# Mutations of a helical minibinder against a Halopseudomonas xinjiangensis peptidase

The starting design is a 78-residue minibinder that lays its fourth helix across a peptidase from Halopseudomonas xinjiangensis, with supporting contacts from its first and third helices. The target sequence shown may be a single domain of the enzyme.

Target: MRCALLGALFCWPAFTYAGRDIGQDEALRLVEQGTIESLNVLIADALERFPGRFLQAELELDDGRYIYEIEIVTQERRVMELEYDAATRELLDVDEDD

Starting design: SEEEVLDTLVEKIKEISEELAEKLKELAKKAMEEGSPELVNQAMKVLAELREKAEKDGKKIDGKVFFNLHMFIAALAQ

Predicted starting complex, target first:
Amino acid sequence: MRCALLGALFCWPAFTYAGRDIGQDEALRLVEQGTIESLNVLIADALERFPGRFLQAELELDDGRYIYEIEIVTQERRVMELEYDAATRELLDVDEDD
Amino acid sequence: SEEEVLDTLVEKIKEISEELAEKLKELAKKAMEEGSPELVNQAMKVLAELREKAEKDGKKIDGKVFFNLHMFIAALAQ
């Protein structure tokens, strides 16, 4: 999340609910139940959009929605963070990190 | 590619045990090639051994590493 800056008058206090990080046992159960897609499906989609190398991923439950956060480094050496709805595979956000 | 993802993840656990990390890598590579649930199960057992050894040795490994390996390997049986 960027608390960007200024913007000034629209720097809301960050009501970012840091979602609850989902551990591996719960995540595997969610995949087995069909509640979320497997991580590898989302990694493949991320690398199709931004060719490069996978770095890491997390799964969170945020406001009733399961979110995969996937970090990759592109061929141009840019670090990208992609957020996916883990149930629908919808890409929700893309942020470049330095 | 899946092989590059595996290589990246295995590198992060070599500090626990090079022997177990290479065993995990070989089992996962075979699972990718054959789609074998049996090979996935074997890889999961090696991953559990790596977790136990890290805990026994007091090594502080980022929990995301084990999460990523678990989720990646589980998907190889598809």
């Amino acid at each position: 999340m960027r608390c960007a800056l200024l913007g000034a008058l629209f720097c809301w206090p960050a009501f970012t609910y840091a979602g609850r990080d989902i551990g591996q046992d719960e995540a595997l159960r969610l995949v087995e139940q069909g509640t979320i897609e497997s991580l590898n499906v989302l990694i493949a989609d991320a690398l199709e959009r931004f060719p490069g190398r996978f770095l890491q991923a997390e799964l969170e439950l945020d406001d009733g929605r399961y979110i995969y956060e996937i970090e990759i480094v592109t061929q141009e050496r840019r670090v990208m963070e992609l957020e996916y709805d883990a149930a629908t595979r919808e890409l929700l956000d893309v942020d470049e990190d330095d | 590619s899946e092989e590059e993802v595996l290589d990246t993840l295995v590198e992060k656990i070599k500090e626990i045990s090079e022997e177990l990390a290479e065993k995990l890598k070989e089992l996962a590579k075979k699972a990718m090639e054959e789609g074998s649930p049996e090979l996935v199960n074997q890889a999961m057992k090696v991953l559990a051994e790596l977790r136990e050894k890290a805990e026994k040795d007091g090594k502080k490994i980022d929990g995301k590493v084990f999460f990523n390996l678990h989720m990646f390997i589980a998907a190889l049986a598809q």

Binder helix 4 spans a helical region of the target (Gln24, Ala27, Leu28, Leu39, Asn40) and the strand running from Phe54 to Leu59. Helix 1 meets target Phe54 and Leu55, while helix 3 reaches target Gln24. All structures and outcomes here reflect a computational model's view of the interface, not laboratory measurement. Each mutant is made from, and compared with, the best design so far, called the working design.

## Glu4→Trp

Glu4, in binder helix 1, has no stable contact with the target. The tryptophan mutant ranks lower. Its ring does reach target Arg53, but this peripheral contact may not make up for replacing a soluble, charged side chain with a bulky aromatic one.

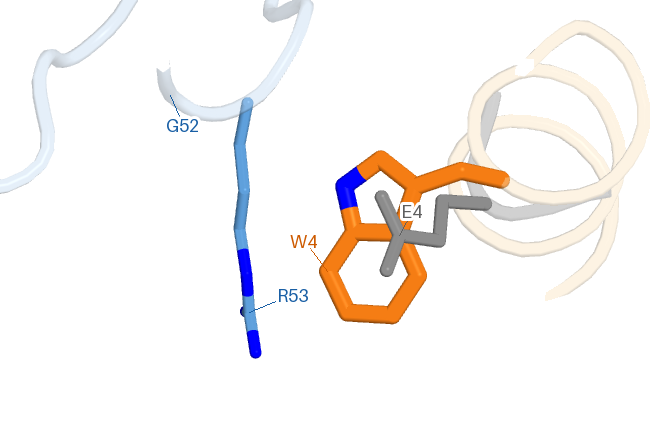
Glu4→Trp near target Gly52 and Arg53, with the old side chain gray, the new one orange and target residues blue, as in all close-ups. Throughout, dashed lines are the polar contacts of just the one model drawn; the text goes by what most predictions agree on, which may be fewer bonds.

## His70→Phe

Binder His70, in helix 4, rests against target Gln24 and hydrogen-bonds to it. Phenylalanine is predicted to strengthen binding and enters the working design. It gives up the hydrogen bond but stays against Gln24 and also reaches target Leu28. A broad nonpolar ring probably covers this leucine better than a polar imidazole can.

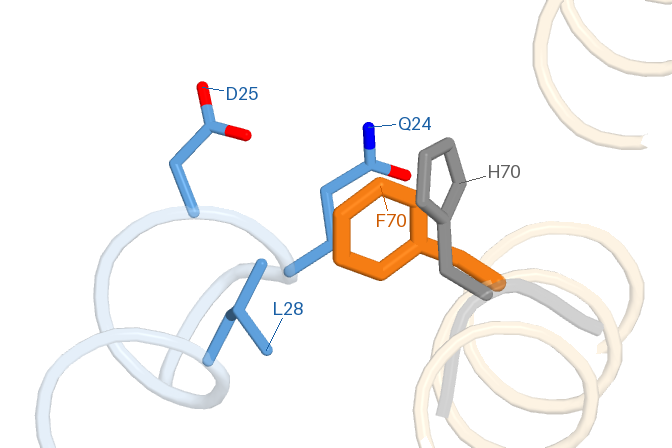
His70→Phe with target Gln24, Asp25 and Leu28.

## Thr8→Asn

Thr8, in binder helix 1, only grazes target Arg53 and Phe54. The change to asparagine is computed to be unfavorable. The same faint contacts remain, so they do not explain the result.

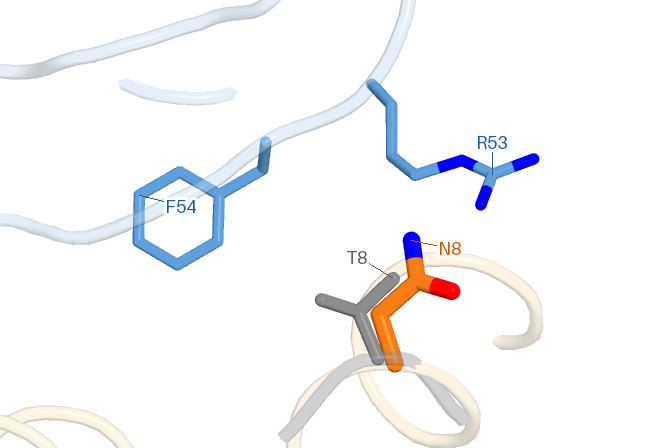
Thr8→Asn beside target Arg53 and Phe54.

## Lys12→Arg

From helix 1, binder Lys12 hydrogen-bonds to the backbone of target Leu55. Arginine is predicted to be harmless but no real gain, and lysine stays. The mutant preserves the bond and leans against Leu55 as well, suggesting that either long, positive side chain can serve as the donor.

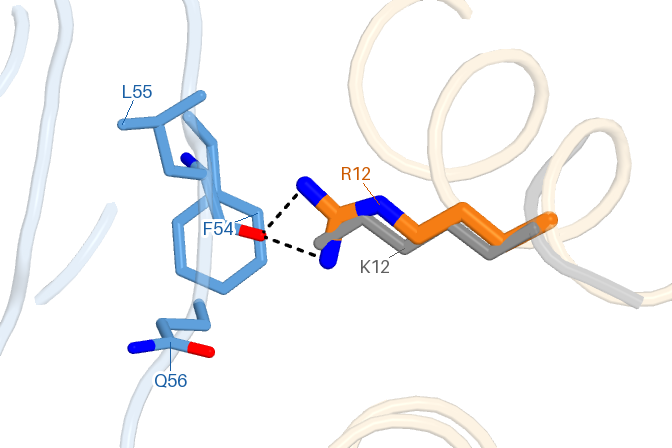
Lys12→Arg with target Phe54, Leu55 and Gln56.

## Ala75→Tyr

Ala75, near the end of binder helix 4, lies against target Asn40. With tyrosine here, the design ranks far lower. The new side chain leaves Asn40, touches target Leu28, Val31 and Ser38, and hydrogen-bonds to Glu32. These added contacts do not account for the drop, though a large ring may keep the helix from settling as closely as alanine allows.

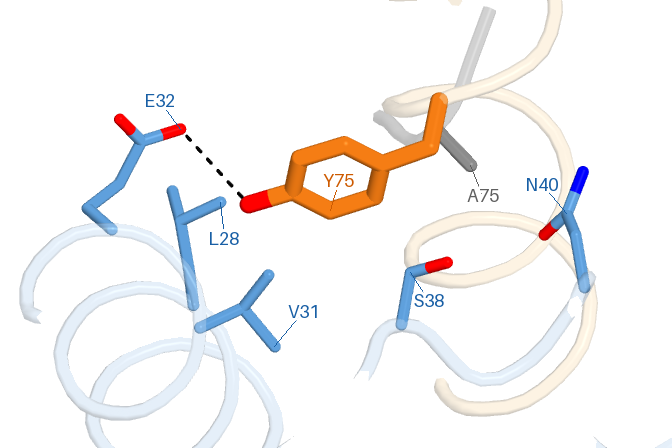
Ala75→Tyr among target Leu28, Val31, Glu32, Ser38 and Asn40.

## Met71→Arg

Binder Met71, in helix 4, nestles against target Ala27 and Leu39. Arginine is predicted to weaken binding sharply, and the mutant cannot be placed reliably on the target. The likely cause is the cost of burying a charge in a nonpolar patch that suits a flexible, hydrophobic methionine.

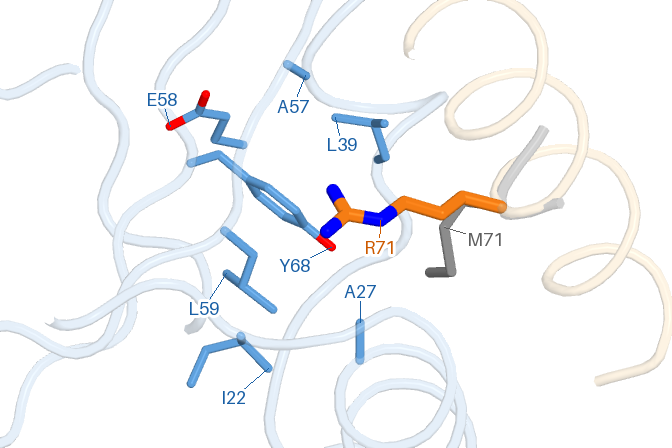
Met71→Arg with target Ile22, Ala27, Leu39, Ala57, Glu58, Leu59 and Tyr68.

## Arg51→Ala + Asn68→Asp

Arg51, in binder helix 3, hydrogen-bonds to target Gln24. Asn68, in helix 4, contacts target Gln56 and Ala57 and hydrogen-bonds to the Ala57 backbone. Together the mutations are computed to be strongly unfavorable, leaving the binder's position uncertain. Alanine cannot make the arginine's bond, and aspartate lacks a side-chain donor while bringing negative charge near target Glu58. Either change, or both, could be responsible.

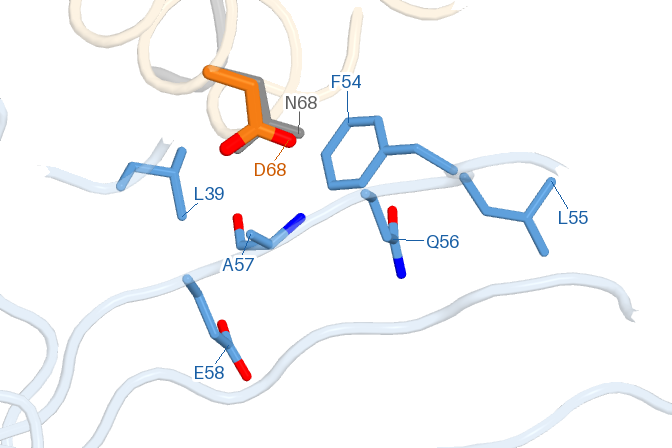
Asn68→Asp, overlaid on the earlier design's pose, with target Leu39 and Phe54 through Glu58.

## Asn68→Ile + Phe70→Leu

Both mutations lie in binder helix 4, where Asn68 bonds to the backbone of target Ala57 and Phe70 covers target Gln24 and Leu28. This mutant ranks much lower and yields no dependable model of the complex. Isoleucine has no side-chain group for hydrogen bonding, and leucine offers less surface than phenylalanine, but this pair alone cannot apportion the loss.

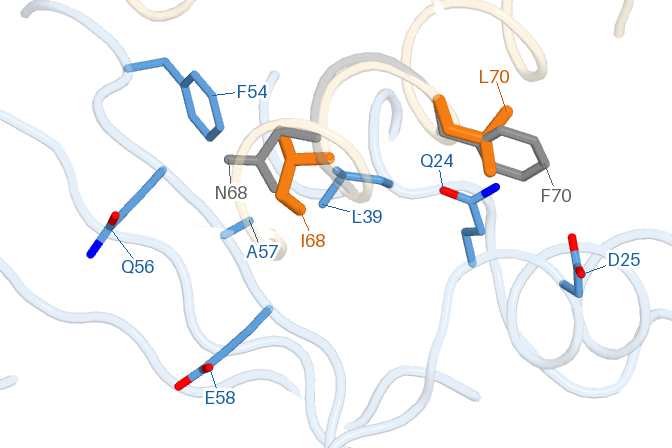
Asn68→Ile + Phe70→Leu, overlaid on the earlier design's pose, with target Gln24, Asp25, Leu39, Phe54, Gln56, Ala57 and Glu58.

## Val5→Thr + Phe72→Tyr

Binder Val5, in helix 1, touches target Ile43 and Phe54. Phe72, in helix 4, lies against target Asn40 and hydrogen-bonds to it through the binder's backbone. The combination is predicted to be very harmful, and no clear binding arrangement emerges. Each mutation introduces a hydroxyl group, which may be poorly tolerated near this largely hydrophobic surface, although their separate effects are unknown.

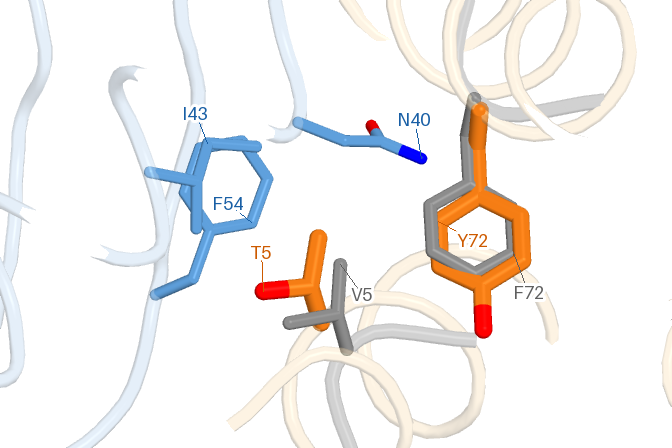
Val5→Thr + Phe72→Tyr, overlaid on the earlier design's pose, with target Asn40, Ile43 and Phe54.

## Arg51→Asp

Here the helix 3 arginine that bonds to target Gln24 is changed on its own. Predicted binding weakens greatly, and the binder shifts. Asp51 hydrogen-bonds to target Thr16 and to the backbones of Thr16 and Tyr17, and rests against Tyr17. Binder Pro37, Met44 and Leu47 meet target Phe10, Trp12 and Phe15, respectively, while binder Asn68 loses touch with target Gln56. A short, negative side chain probably cannot replace arginine's reach toward Gln24, especially with target Asp25 nearby.

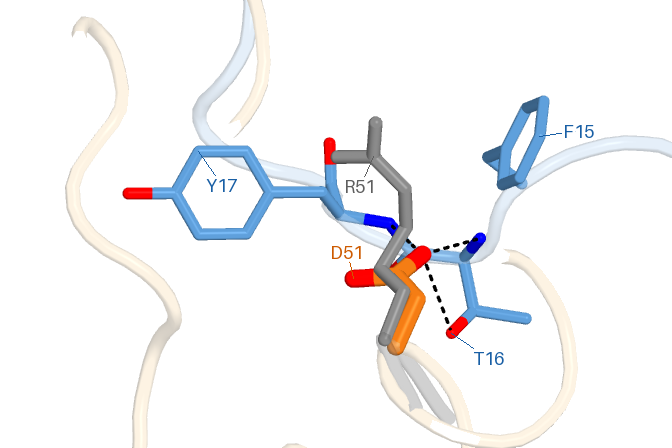
Arg51→Asp with target Phe15, Thr16 and Tyr17, the old binder overlaid on the new pose.

## Asn68→Ser

Binder Asn68 sits against target Gln56 and Ala57, bonding to the backbone of the latter. The serine mutant ranks higher and becomes the working design. Ser68 retains the backbone bond and now touches target Phe54. Binder Lys64 gains a contact with target Gln56 and a salt bridge to target Glu71, and binder Phe67 reaches Ala57, although the backbone bond from binder Phe72 to target Asn40 disappears. A smaller polar side chain seems to let helix 4 fit more snugly along the strand.

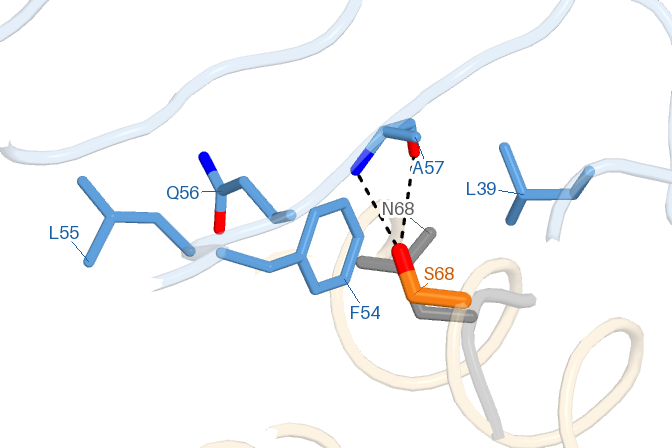
Asn68→Ser with target Leu39, Phe54, Leu55, Gln56 and Ala57.

## Phe70→Leu

The ring of binder Phe70 covers target Gln24 and Leu28. Leucine, now introduced alone, is computed to be highly unfavorable. It touches the same residues, but binder Phe67 loses target Gly23 and Gln24 and picks up target Tyr68. Hydrophobicity alone appears insufficient at position 70, where a flat ring may also help keep Phe67 seated.

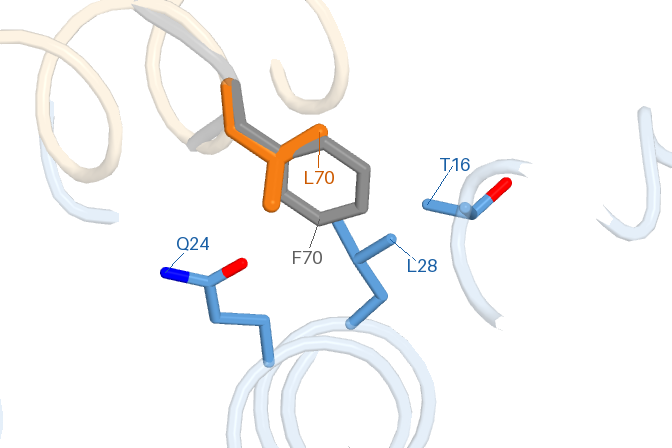
Phe70→Leu with target Thr16, Gln24 and Leu28, the old binder overlaid on the new pose.

## Glu2→Asp

At the start of binder helix 1, Glu2 brushes target Asn40. Aspartate leaves the ranking essentially unchanged and is not carried forward. The shorter side chain keeps the charge but has no lasting target contact, so the original touch probably contributes little.

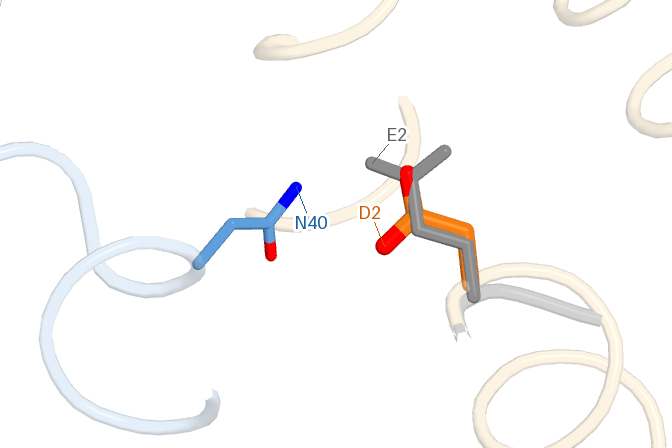
Glu2→Asp near target Asn40.

## Phe66→Ile

Binder Phe66, in helix 4, makes only marginal contact with target Gln24. Isoleucine is predicted to weaken binding. That marginal contact persists and offers no explanation. The β-branched side chain may instead suit the helix or the binder's internal packing less well.

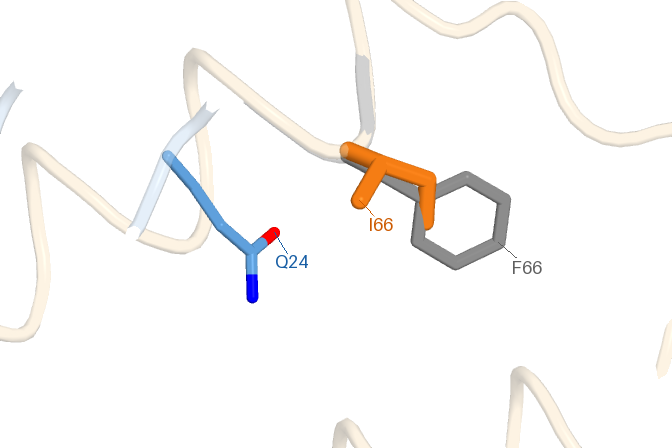
Phe66→Ile near target Gln24.

## Lys12→Leu + Ser68→Leu

These binder residues both hydrogen-bond to the backbone of the target strand, Lys12 at Leu55 and Ser68 at Ala57, and Ser68 also touches Phe54. The double mutant ranks far lower, with no trustworthy placement on the target. Leucine side chains can make neither bond, and the added bulk at position 68 may crowd the strand. Neither mutation can be singled out.

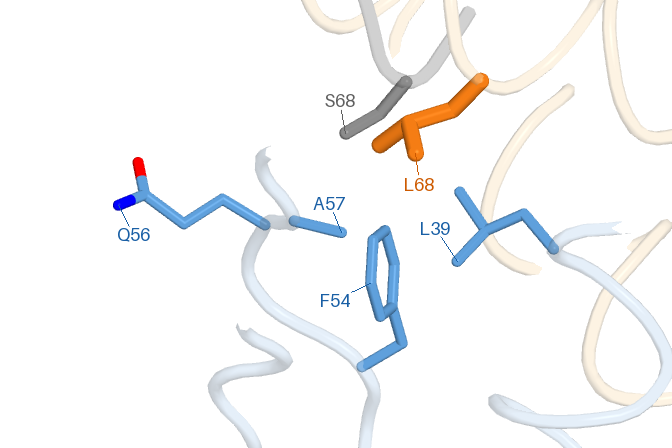
Ser68→Leu with target Leu39, Phe54, Gln56 and Ala57.

## Phe72→His

In the working design, binder Phe72 only skims target Asn40. Histidine is predicted to be markedly harmful, even though it forms a hydrogen bond to Asn40. The bond may not repay the cost of placing a polar ring near hydrophobic target Ile43.

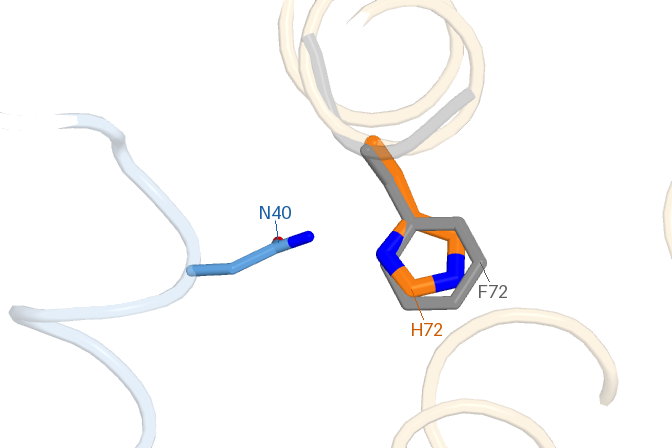
Phe72→His beside target Asn40.

## Lys12→Arg + Phe72→Ile

Binder Lys12 bonds to the backbone of target Leu55, while Phe72 has just its light contact with target Asn40. The pair is predicted to strengthen binding, and both mutations are kept. Arg12 holds the Leu55 bond and adds one to target Gln56, and Ile72 settles against target Ile43. Arginine alone was neutral earlier, which hints at a role for the new hydrophobic contact. However, that comparison preceded Ser68, and Ile72 is never tested alone, so the gain belongs to the pair.

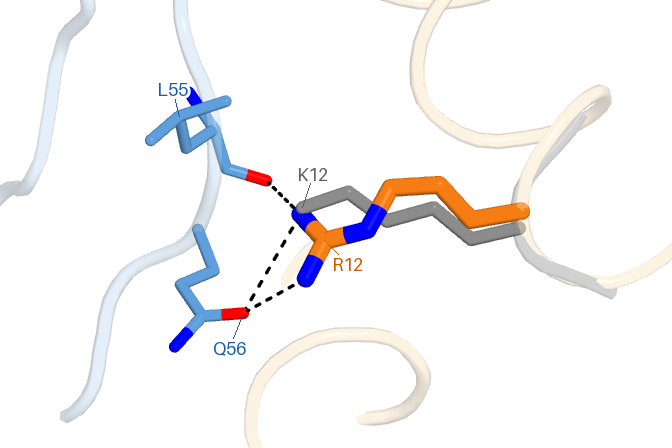
Lys12→Arg with target Leu55 and Gln56.

## The final design

The best design overall carries Lys12→Arg + Asn68→Ser + His70→Phe + Phe72→Ile. It ranks far higher than the starting design, and its interface is predicted with confidence.

Final design: SEEEVLDTLVERIKEISEELAEKLKELAKKAMEEGSPELVNQAMKVLAELREKAEKDGKKIDGKVFFSLFMIIAALAQ

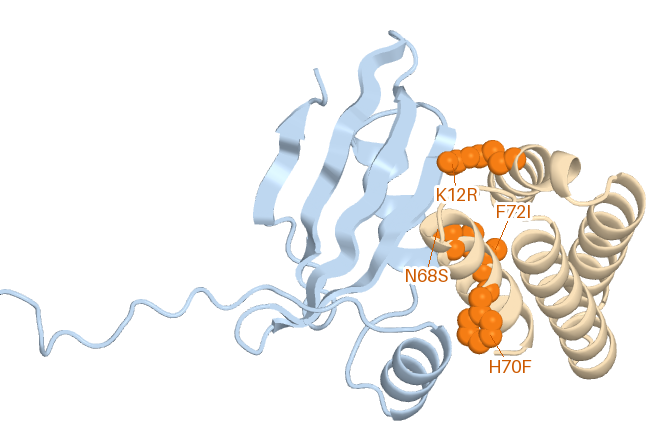
The final complex, with the target pale blue, the binder pale orange and the side chains that differ from the start as orange spheres.

## What the predictions favor at this site

The predictions favor a hydrophobic face on binder helix 4. Phe67 spans target Gly23, Gln24, Ala27 and Ala57 through Leu59, while Met71 meets Ala27, Leu28 and Leu39. Position 70 does best with phenylalanine over target Gln24 and Leu28, with Ala74 also touching Leu28. At the other side, binder Ile72 meets target Ile43, and Val5 and Leu9 cover target Phe54. Of these, positions 9, 67 and 74 are never mutated, so their roles rest on modelled contacts alone.

Along the target strand, the preference is for hydrogen-bond donors of suitable length: a small serine at binder position 68 for the Ala57 backbone, and lysine or arginine at position 12 for the Leu55 backbone. Binder Arg51 supplies a bond to target Gln24. Binder Lys64 pairs with target Glu58 and Glu71, and Asp62 bonds to target Gln56, though neither is varied.

The predictions disfavor arginine at binder position 71, aspartate at 51, leucine at 70, histidine at 72 and tyrosine at 75. Aspartate, isoleucine and leucine at position 68 all fare poorly, but only in double mutants. Even peripheral positions 4, 8 and 66 can lose ground when changed. Extra contacts do not by themselves improve predicted binding, and the mutations that help combine a better nonpolar or steric fit with intact hydrogen bonds to the target strand.